# Side-chain swaps in a nanobody against a DUF2187 protein

The target was a DUF2187 domain-containing protein from Secundilactobacillus, or possibly one domain of it.

Target sequence: MGEMSEIGAGRLVRCQHAQMRKSFIGRVHRVFGNRLVVEVMNFHFHDRRVVEQNQYKMVVEANDAKAMPIISCQQRKG

Starting nanobody: QVQLVESGGGLVRPGGSLRLSCAASGSSLSLYNVGWYRQAPGKQRELVARIMVGGGIVYADSVKGRFTISRDNAKNAVYLQMNSLKPEDTAVYYCNALRFGELVFDYWGQGTQVTVSS

The two are predicted to dock like this:
């Protein structure tokens, strides 16, 4: 419910997908209707073949993605 | 805390080459997935290349065969060798270091401008 309102391009999300044995972390590349195109950033080793076969890109239903709390720093100008 | 500094950008003619560097301080980049992203004015930032902790490498289709990402742990740096440059490659190039654990650390550099023009 509220999690969909926080999901946009650049956000890190925890994802589930039918082809994956475990949840994985993706960075949202594009939102398309109720689906997300995500760049796979971290995954369980049992899913390596699936991730490599898909060239580190997955389409995930928005209901199968949850925004992650992250610590993020932009480089300060010196 | 990790600080990332990109360098190596500049003006180059089509067909030329540039080598971008991403040097880190504050922690070892060997612990991070490190990526080069680019953003042209008015466009969405896009992945160019990423090198994972385990050594896996991903390239955007538009740069395959022309760009090479590499990691030098001794210098705590990641590089992007950019050959056969095209005007379409004009953008600000950003280094990203991403590490997963109990917390997720997502660090970005300030960017370096690459301009490919006649």
């Amino acid at each position: 419910m509220g999690e969909m309102s926080e999901i946009g391009a650049g956000r890190l999300v925890r994802c589930q997908h039918a082809q994956m044995r475990k949840s994985f972390i993706g960075r949202v590349h594009r939102v398309f209707g109720n689906r997300l195109v995500v760049e796979v950033m971290n995954f369980h080793f049992h899913d390596r073949r699936v991730v490599e076969q898909n060239q580190y890109k997955m389409v995930v239903e928005a209901n199968d993605a949850k925004a992650m709390p992250i610590i993020s720093c932009q480089q300060r100008k010196g | 805390q990790v600080q990332l500094v990109e360098s190596g950008g500049g003006l180059v003619r089509p067909g030329g080459s540039l080598r971008l560097s991403c040097a880190a301080s504050g922690s070892s980049l060997s612990l991070y997935n490190v990526g080069w992203y680019r953003q042209a004015p008015g466009k969405q930032r896009e992945l160019v290349a990423r090198i994972m902790v385990g050594g896996g490498i991903v390239y955007a289709d538009s740069v395959k065969g022309r760009f090479t990402i590499s990691r030098d742990n001794a210098k705590n740096a990641v590089y992007l060798q950019m050959n056969s440059l095209k005007p379409e490659d004009t953008a600000v190039y950003y280094c990203n270091a991403l590490r997963f654990g109990e917390l997720v650390f997502d660090y970005w550099g300030q960017g370096t401008q690459v301009t490919v023009s006649s």

The site lay mostly on the target's strands, including Leu12, Ile25, Arg27, Glu39 to Asn42 and Ile70 to Cys73, with loop residues such as Tyr56 alongside. Numbering ran sequentially along each chain rather than by an antibody scheme. Structures and binding changes alike came from a model's assessment of each variant, and nothing was measured.

Every swap was in the binder, and each trial was compared with the running best, initially the starting nanobody.

## Tyrosine in place of Met52, arginine in place of Phe105

Met52 in CDR2 rested on target Tyr56, and Phe105 in CDR3 on target Ile71. These swaps did essentially nothing to predicted binding and were dropped. Tyr52 added contact with target Met41 and a hydrogen bond to the Val40 backbone, while Arg105 still met Ile71. The pose shifted, however, and binder Arg50 lost its salt bridge to target Glu39, perhaps cancelling the gains.

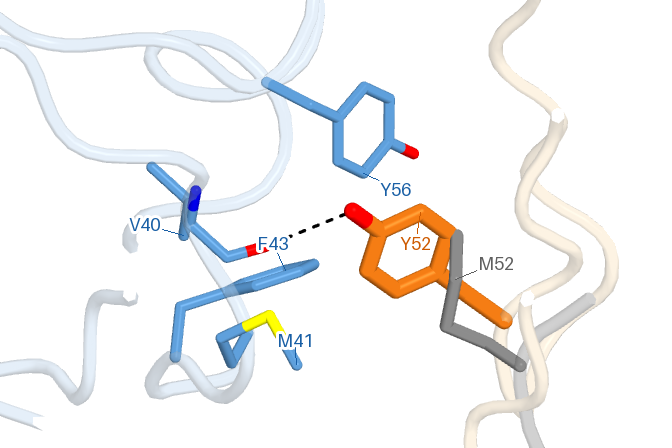
Tyrosine in place of Met52 near target Val40, Met41 and Tyr56, with the old side chain gray, the new orange and target residues blue. Only one of the repeated predictions is pictured each time, with dashes for its possible hydrogen bonds; a bond that most other predictions lack is treated as absent in the text.

## Glycine in place of Arg50, threonine in place of Val104

Arg50 in CDR2 bridged to target Glu39 and contacted Val40 and Met41. Val104 in CDR3 touched target Ile70 and paired its backbone with Ile71. Following these swaps, the binder was predicted to bind less tightly, and they were discarded. No reliable pose emerged; either the lost charge or the more polar threonine could have been responsible.

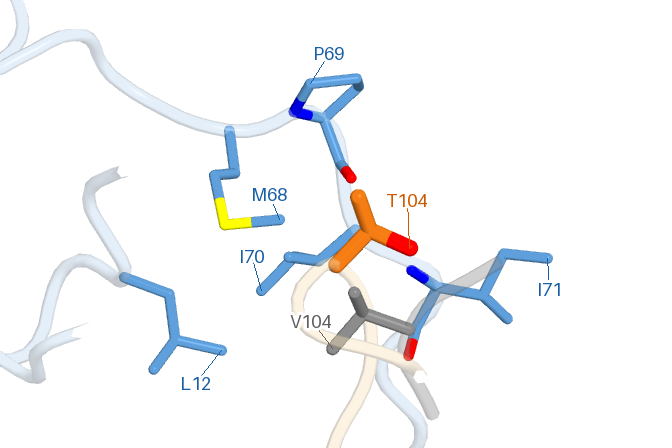
Threonine in place of Val104, overlaid on the earlier pose, near target Ile70 and Ile71.

## Threonine in place of Phe100, glycine in place of Asp106

In CDR3, Phe100 covered target Ile25, Met41 and Asn42, while Asp106 formed a salt bridge with target Arg27 and backbone bonds along Ile71 to Cys73. The computed verdict was detrimental, and neither swap was kept. The binder could not be placed confidently. Threonine offers far less nonpolar surface, and glycine may have loosened the paired backbone.

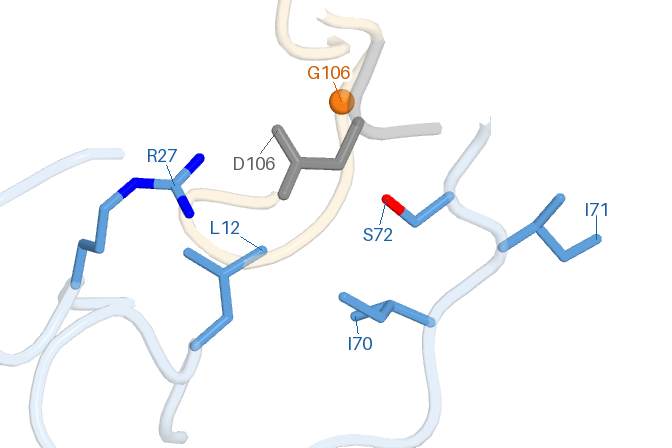
Glycine in place of Asp106, overlaid on the earlier pose, near target Arg27 and Ile71.

## Valine in place of Met52, tryptophan in place of Leu103

Met52 touched target Tyr56, and Leu103 in CDR3 touched target Ile71. Predicted binding barely changed, so the running best stood. Valine made no lasting contact, and tryptophan, despite its bulk, still reached only Ile71.

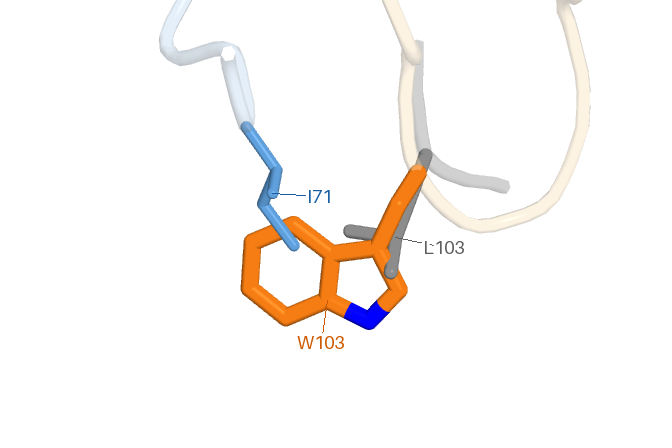
Tryptophan in place of Leu103 beside target Ile71.

## Serine in place of Gly56, isoleucine in place of Val104

Gly56 in CDR2 had no regular partner, while Val104 lay against target Ile70 and Ile71. With these swaps, the binder was expected to bind more tightly, and it became the running best. Ser56 stayed clear of the target, whereas Ile104 reached target Met68. That nonpolar contact may have helped, but backbone bonds to Ile71 were lost, leaving the gain only partly explained.

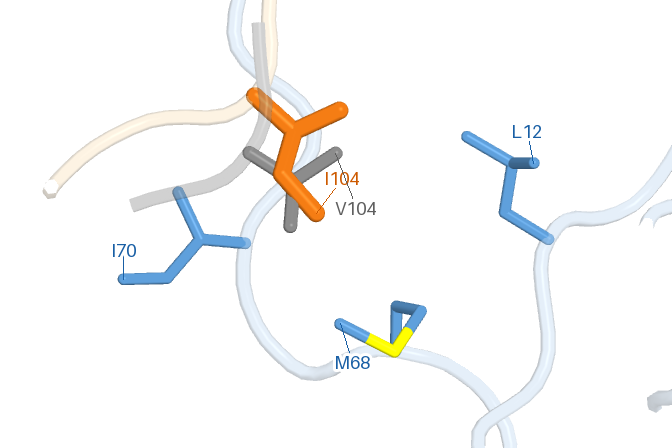
Isoleucine in place of Val104 near target Leu12, Met68 and Ile70.

## Lysine in place of Ile104, leucine in place of Phe105

Ile104 leaned on target Met68, and Phe105 now lay against target Ser72. The computed verdict was strongly detrimental, and the pair was dropped. The pose became uncertain. Lysine plausibly brought an uncompensated charge into nonpolar surroundings, although the trial did not separate the swaps.

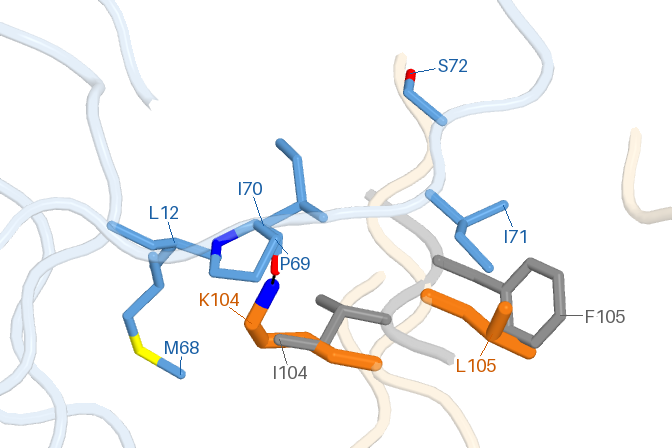
Lysine in place of Ile104 and leucine in place of Phe105 near target Met68 to Ser72.

## Aspartate in place of Ser56, arginine in place of Leu98

Ser56 lacked a steady contact, while Leu98 in CDR3 sat against target Leu12 and Met41. This variant sharply reduced predicted binding and was set aside. It had no dependable pose. Arginine may have suited neither those nonpolar partners nor nearby target Arg27, though the aspartate could also have contributed.

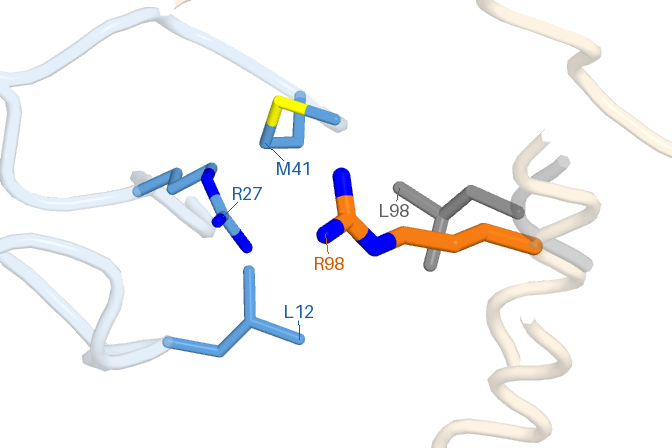
Arginine in place of Leu98 near target Leu12, Arg27 and Met41.

## Isoleucine in place of Phe100, alanine in place of Asp106

Phe100 spanned target Ile25, Met41 and Asn42; Asp106 touched target Leu12 and bridged to Arg27. After these swaps, the binder was predicted to bind far less tightly, and both were discarded. No placement was convincing. Both trials at this pair of positions had removed the aromatic ring and the salt bridge together, so the cause remained ambiguous.

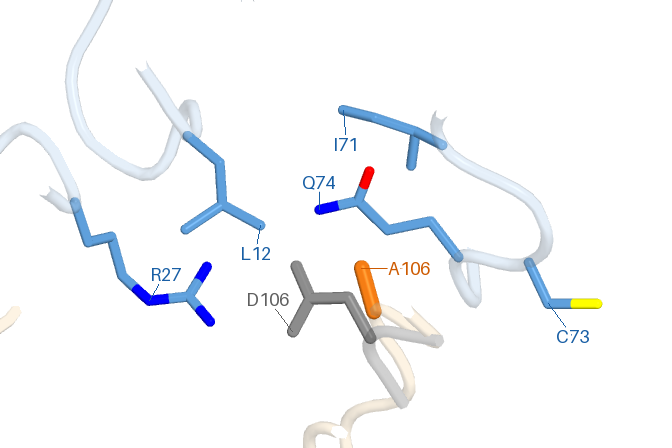
Alanine in place of Asp106, overlaid on the earlier pose, near target Leu12 and Arg27.

## Threonine in place of Asn33, isoleucine in place of Leu103

In the running best, Asn33 in CDR1 only grazed target Met41, and Leu103 had no consistent contact. The computed verdict was beneficial, and both swaps were carried forward. Thr33 had no steady partner, but Ile103 settled against target Pro69, Ile70 and Ile71. Binder Ile104 also gained contact with target Leu12 and Ile25 and a backbone bond to Pro69. Isoleucine, branched at its beta carbon, favors extended backbones and may have seated this stretch better.

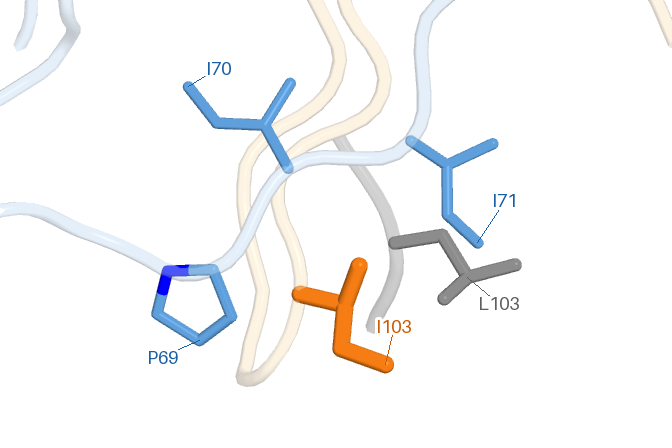
Isoleucine in place of Leu103 beside target Pro69, Ile70 and Ile71.

## Proline in place of Ile103, leucine in place of Phe105

Ile103 lay along target Pro69 to Ile71, and Phe105 on Ile71. The swaps left predicted binding about where it was and were not adopted. Both new residues kept these contacts, suggesting that other nonpolar shapes could serve here.

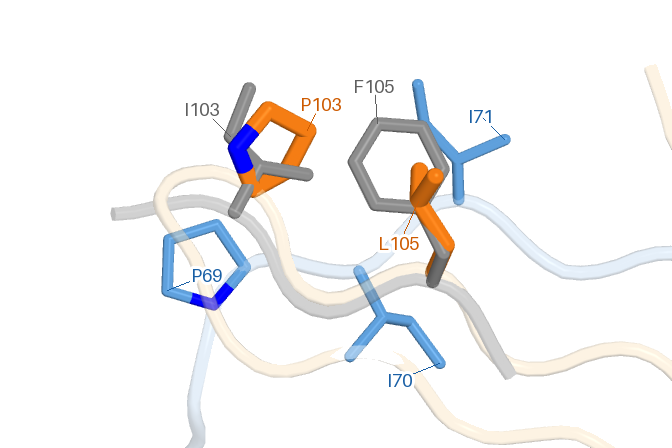
Proline in place of Ile103 and leucine in place of Phe105 beside target Pro69 to Ile71.

## Tryptophan in place of Phe105, serine in place of Tyr107

Phe105 touched target Ile71, while Tyr107 in CDR3 covered target Ser72 and Cys73. The resulting binder was expected to bind much less tightly and was abandoned. Its pose was unresolved. Since position 105 had accepted other residues, losing the tyrosine ring seemed the likelier cause, although tryptophan may have been too large.

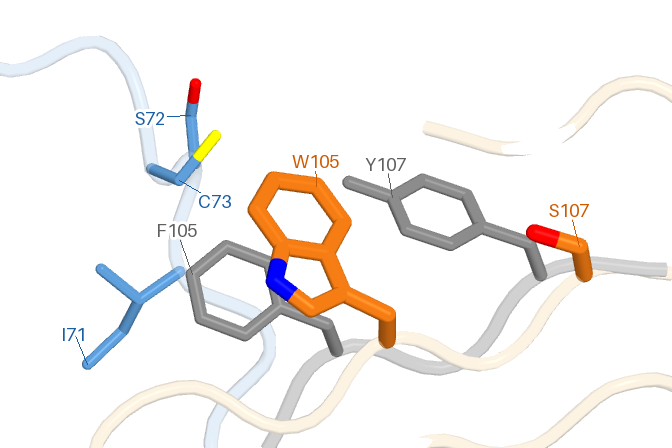
Tryptophan in place of Phe105 and serine in place of Tyr107 near target Ile71 to Cys73.

## Leucine in place of Ile104, leucine in place of Asp106

Ile104 contacted target Leu12, Ile25 and Met68, and Asp106 bridged to target Arg27; both paired with the target's backbone. The computed verdict was heavily detrimental, so the running best remained. No trustworthy pose was found. Leucine branches farther from the backbone than isoleucine and may have fitted this paired strand poorly at either position.

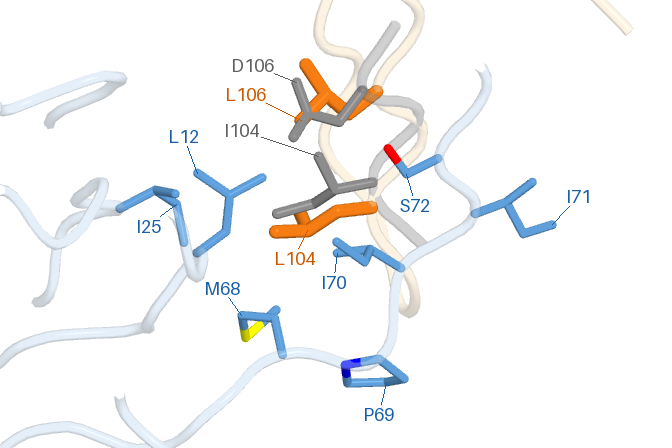
Leucine in place of both Ile104 and Asp106 near target Leu12, Ile25 and Met68 to Ser72.

## Alanine in place of Val58, leucine in place of Phe100

Val58 in CDR2 rested on target Tyr56, and Phe100 on target Ile25, Met41 and Asn42. These swaps greatly reduced predicted binding and were dropped. Ala58 scarcely reached Tyr56, Leu100 lost Met41, and binder Ile104 came away from target Leu12 and Ile25. The smaller side chains apparently left the nonpolar surface underfilled.

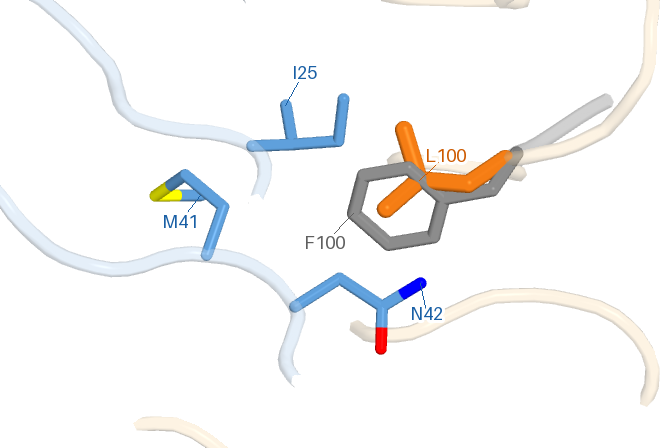
Leucine in place of Phe100 near target Ile25, Met41 and Asn42.

## Leucine in place of Met52, valine in place of Asp106

Met52 by now only brushed target Tyr56. Asp106 held its salt bridge to target Arg27 and its backbone bond to Ile71. Following these swaps, the binder was predicted to bind more tightly and became the running best. Leu52 nestled against target Met41, Phe43 and Tyr56, and binder Ser56 hydrogen-bonded to that tyrosine. Val106 paired its backbone with target Ile71 and Cys73. The salt bridge was therefore dispensable here, even with binder Arg50 now close to like-charged Arg27. Fuller CDR2 packing and valine's strand preference, stronger than that of glycine, alanine or leucine, may both have contributed.

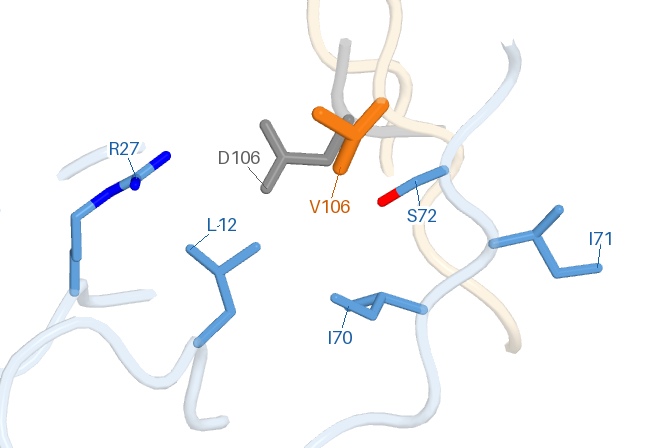
Valine in place of Asp106 near target Leu12, Arg27 and Ile71.

## Isoleucine in place of Val53, tyrosine in place of Phe105

Val53 in CDR2 skimmed target Asn42, and Phe105 touched target Ile71. The computed verdict was inconsequential, and neither swap was retained. The contacts persisted, with the added methyl and hydroxyl apparently finding no new partners.

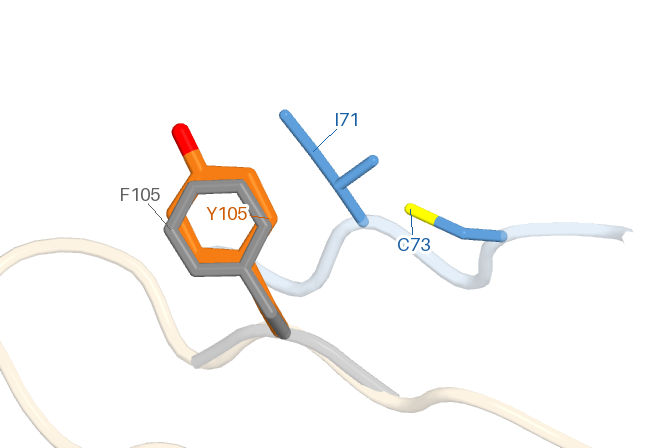
Tyrosine in place of Phe105 near target Ile71 and Cys73.

## Isoleucine in place of Ser28, tyrosine in place of Phe105

Ser28 in CDR1 had no stable target contact, while Phe105 lay on target Ile71. This variant had essentially no effect on predicted binding and was not kept. Ile28 stayed outside the interface, and tyrosine again stood in for phenylalanine.

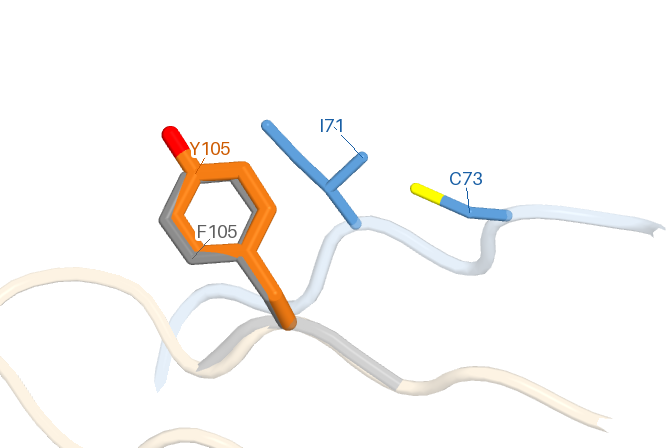
Tyrosine in place of Phe105, with target Ile71 and Cys73.

## Isoleucine in place of Ser28, isoleucine in place of Val53

Ser28 was unengaged, and Val53 made only glancing contact with target Asn42. The swapped binder was expected to bind about as tightly as the running best, which stayed. Binder Trp108 gained a backbone bond to target Cys73, but both isoleucines remained peripheral, probably explaining the lack of effect.

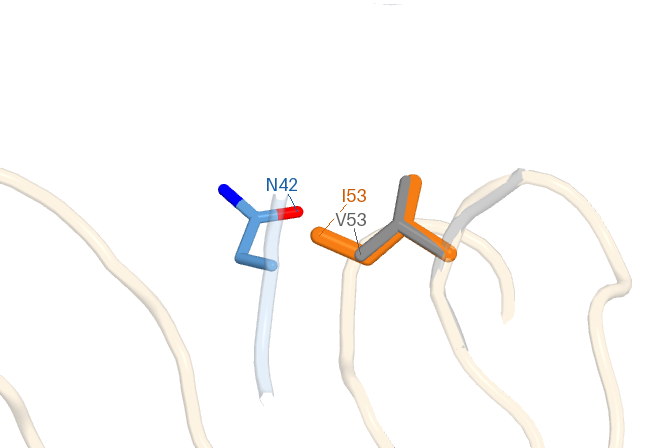
Isoleucine in place of Val53 beside target Asn42.

## Leucine in place of Phe100, asparagine in place of Ile103

Phe100 covered target Ile25, Met41 and Asn42, and Ile103 touched target Pro69 and Ile71. The computed verdict was severely detrimental, and the swaps were discarded. The binder had no settled pose. Every variant lacking Phe100 had fared worse, suggesting that its ring mattered, though never in isolation; polar asparagine may have added to the loss.

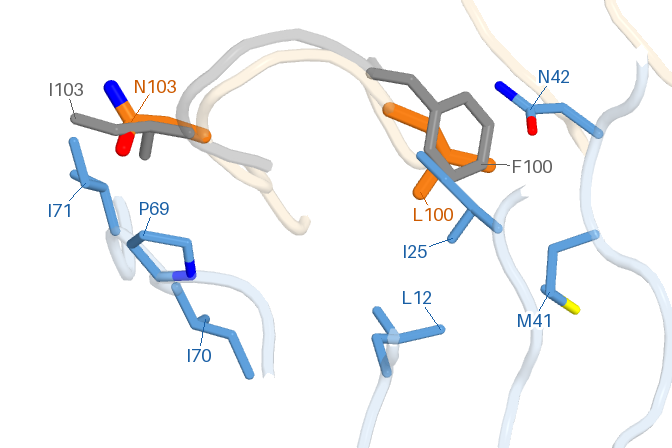
Leucine in place of Phe100 and asparagine in place of Ile103 near target Ile25, Met41, Pro69 and Ile71.

## The resulting design and the target's preferences

The overall best carried Thr33, Leu52, Ser56, Ile103, Ile104 and Val106. Its predicted binding was far better than the starting nanobody's, with moderate confidence in the modelled interface.

Final sequence: QVQLVESGGGLVRPGGSLRLSCAASGSSLSLYTVGWYRQAPGKQRELVARILVGGSIVYADSVKGRFTISRDNAKNAVYLQMNSLKPEDTAVYYCNALRFGEIIFVYWGQGTQVTVSS

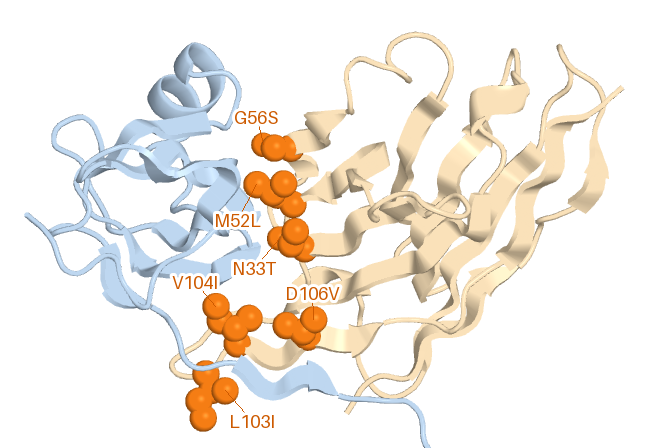
The whole final complex, with the target pale blue, the binder pale orange and side chains differing from the start as orange spheres.

Although swaps were always tested in pairs, the predictions favored a CDR3 running as a strand along target Pro69 to Cys73, with isoleucine at binder position 104, valine at 106 and a nonpolar residue such as isoleucine or proline at 103. They favored keeping binder Leu98 against target Leu12, Phe100 over Ile25 and Met41, and Tyr107 on Cys73. In CDR2, they favored Arg50 opposite target Glu39, with Leu52, Ser56 and Val58 gathered around target Tyr56.

Binder positions 28, 53 and 105 tolerated change without predicted gain. The changes to avoid were those seen in variants with weaker predicted binding, chiefly positive charge at 98 or 104, smaller side chains at 50, 58, 100 or 107, and leucine at 104 or 106.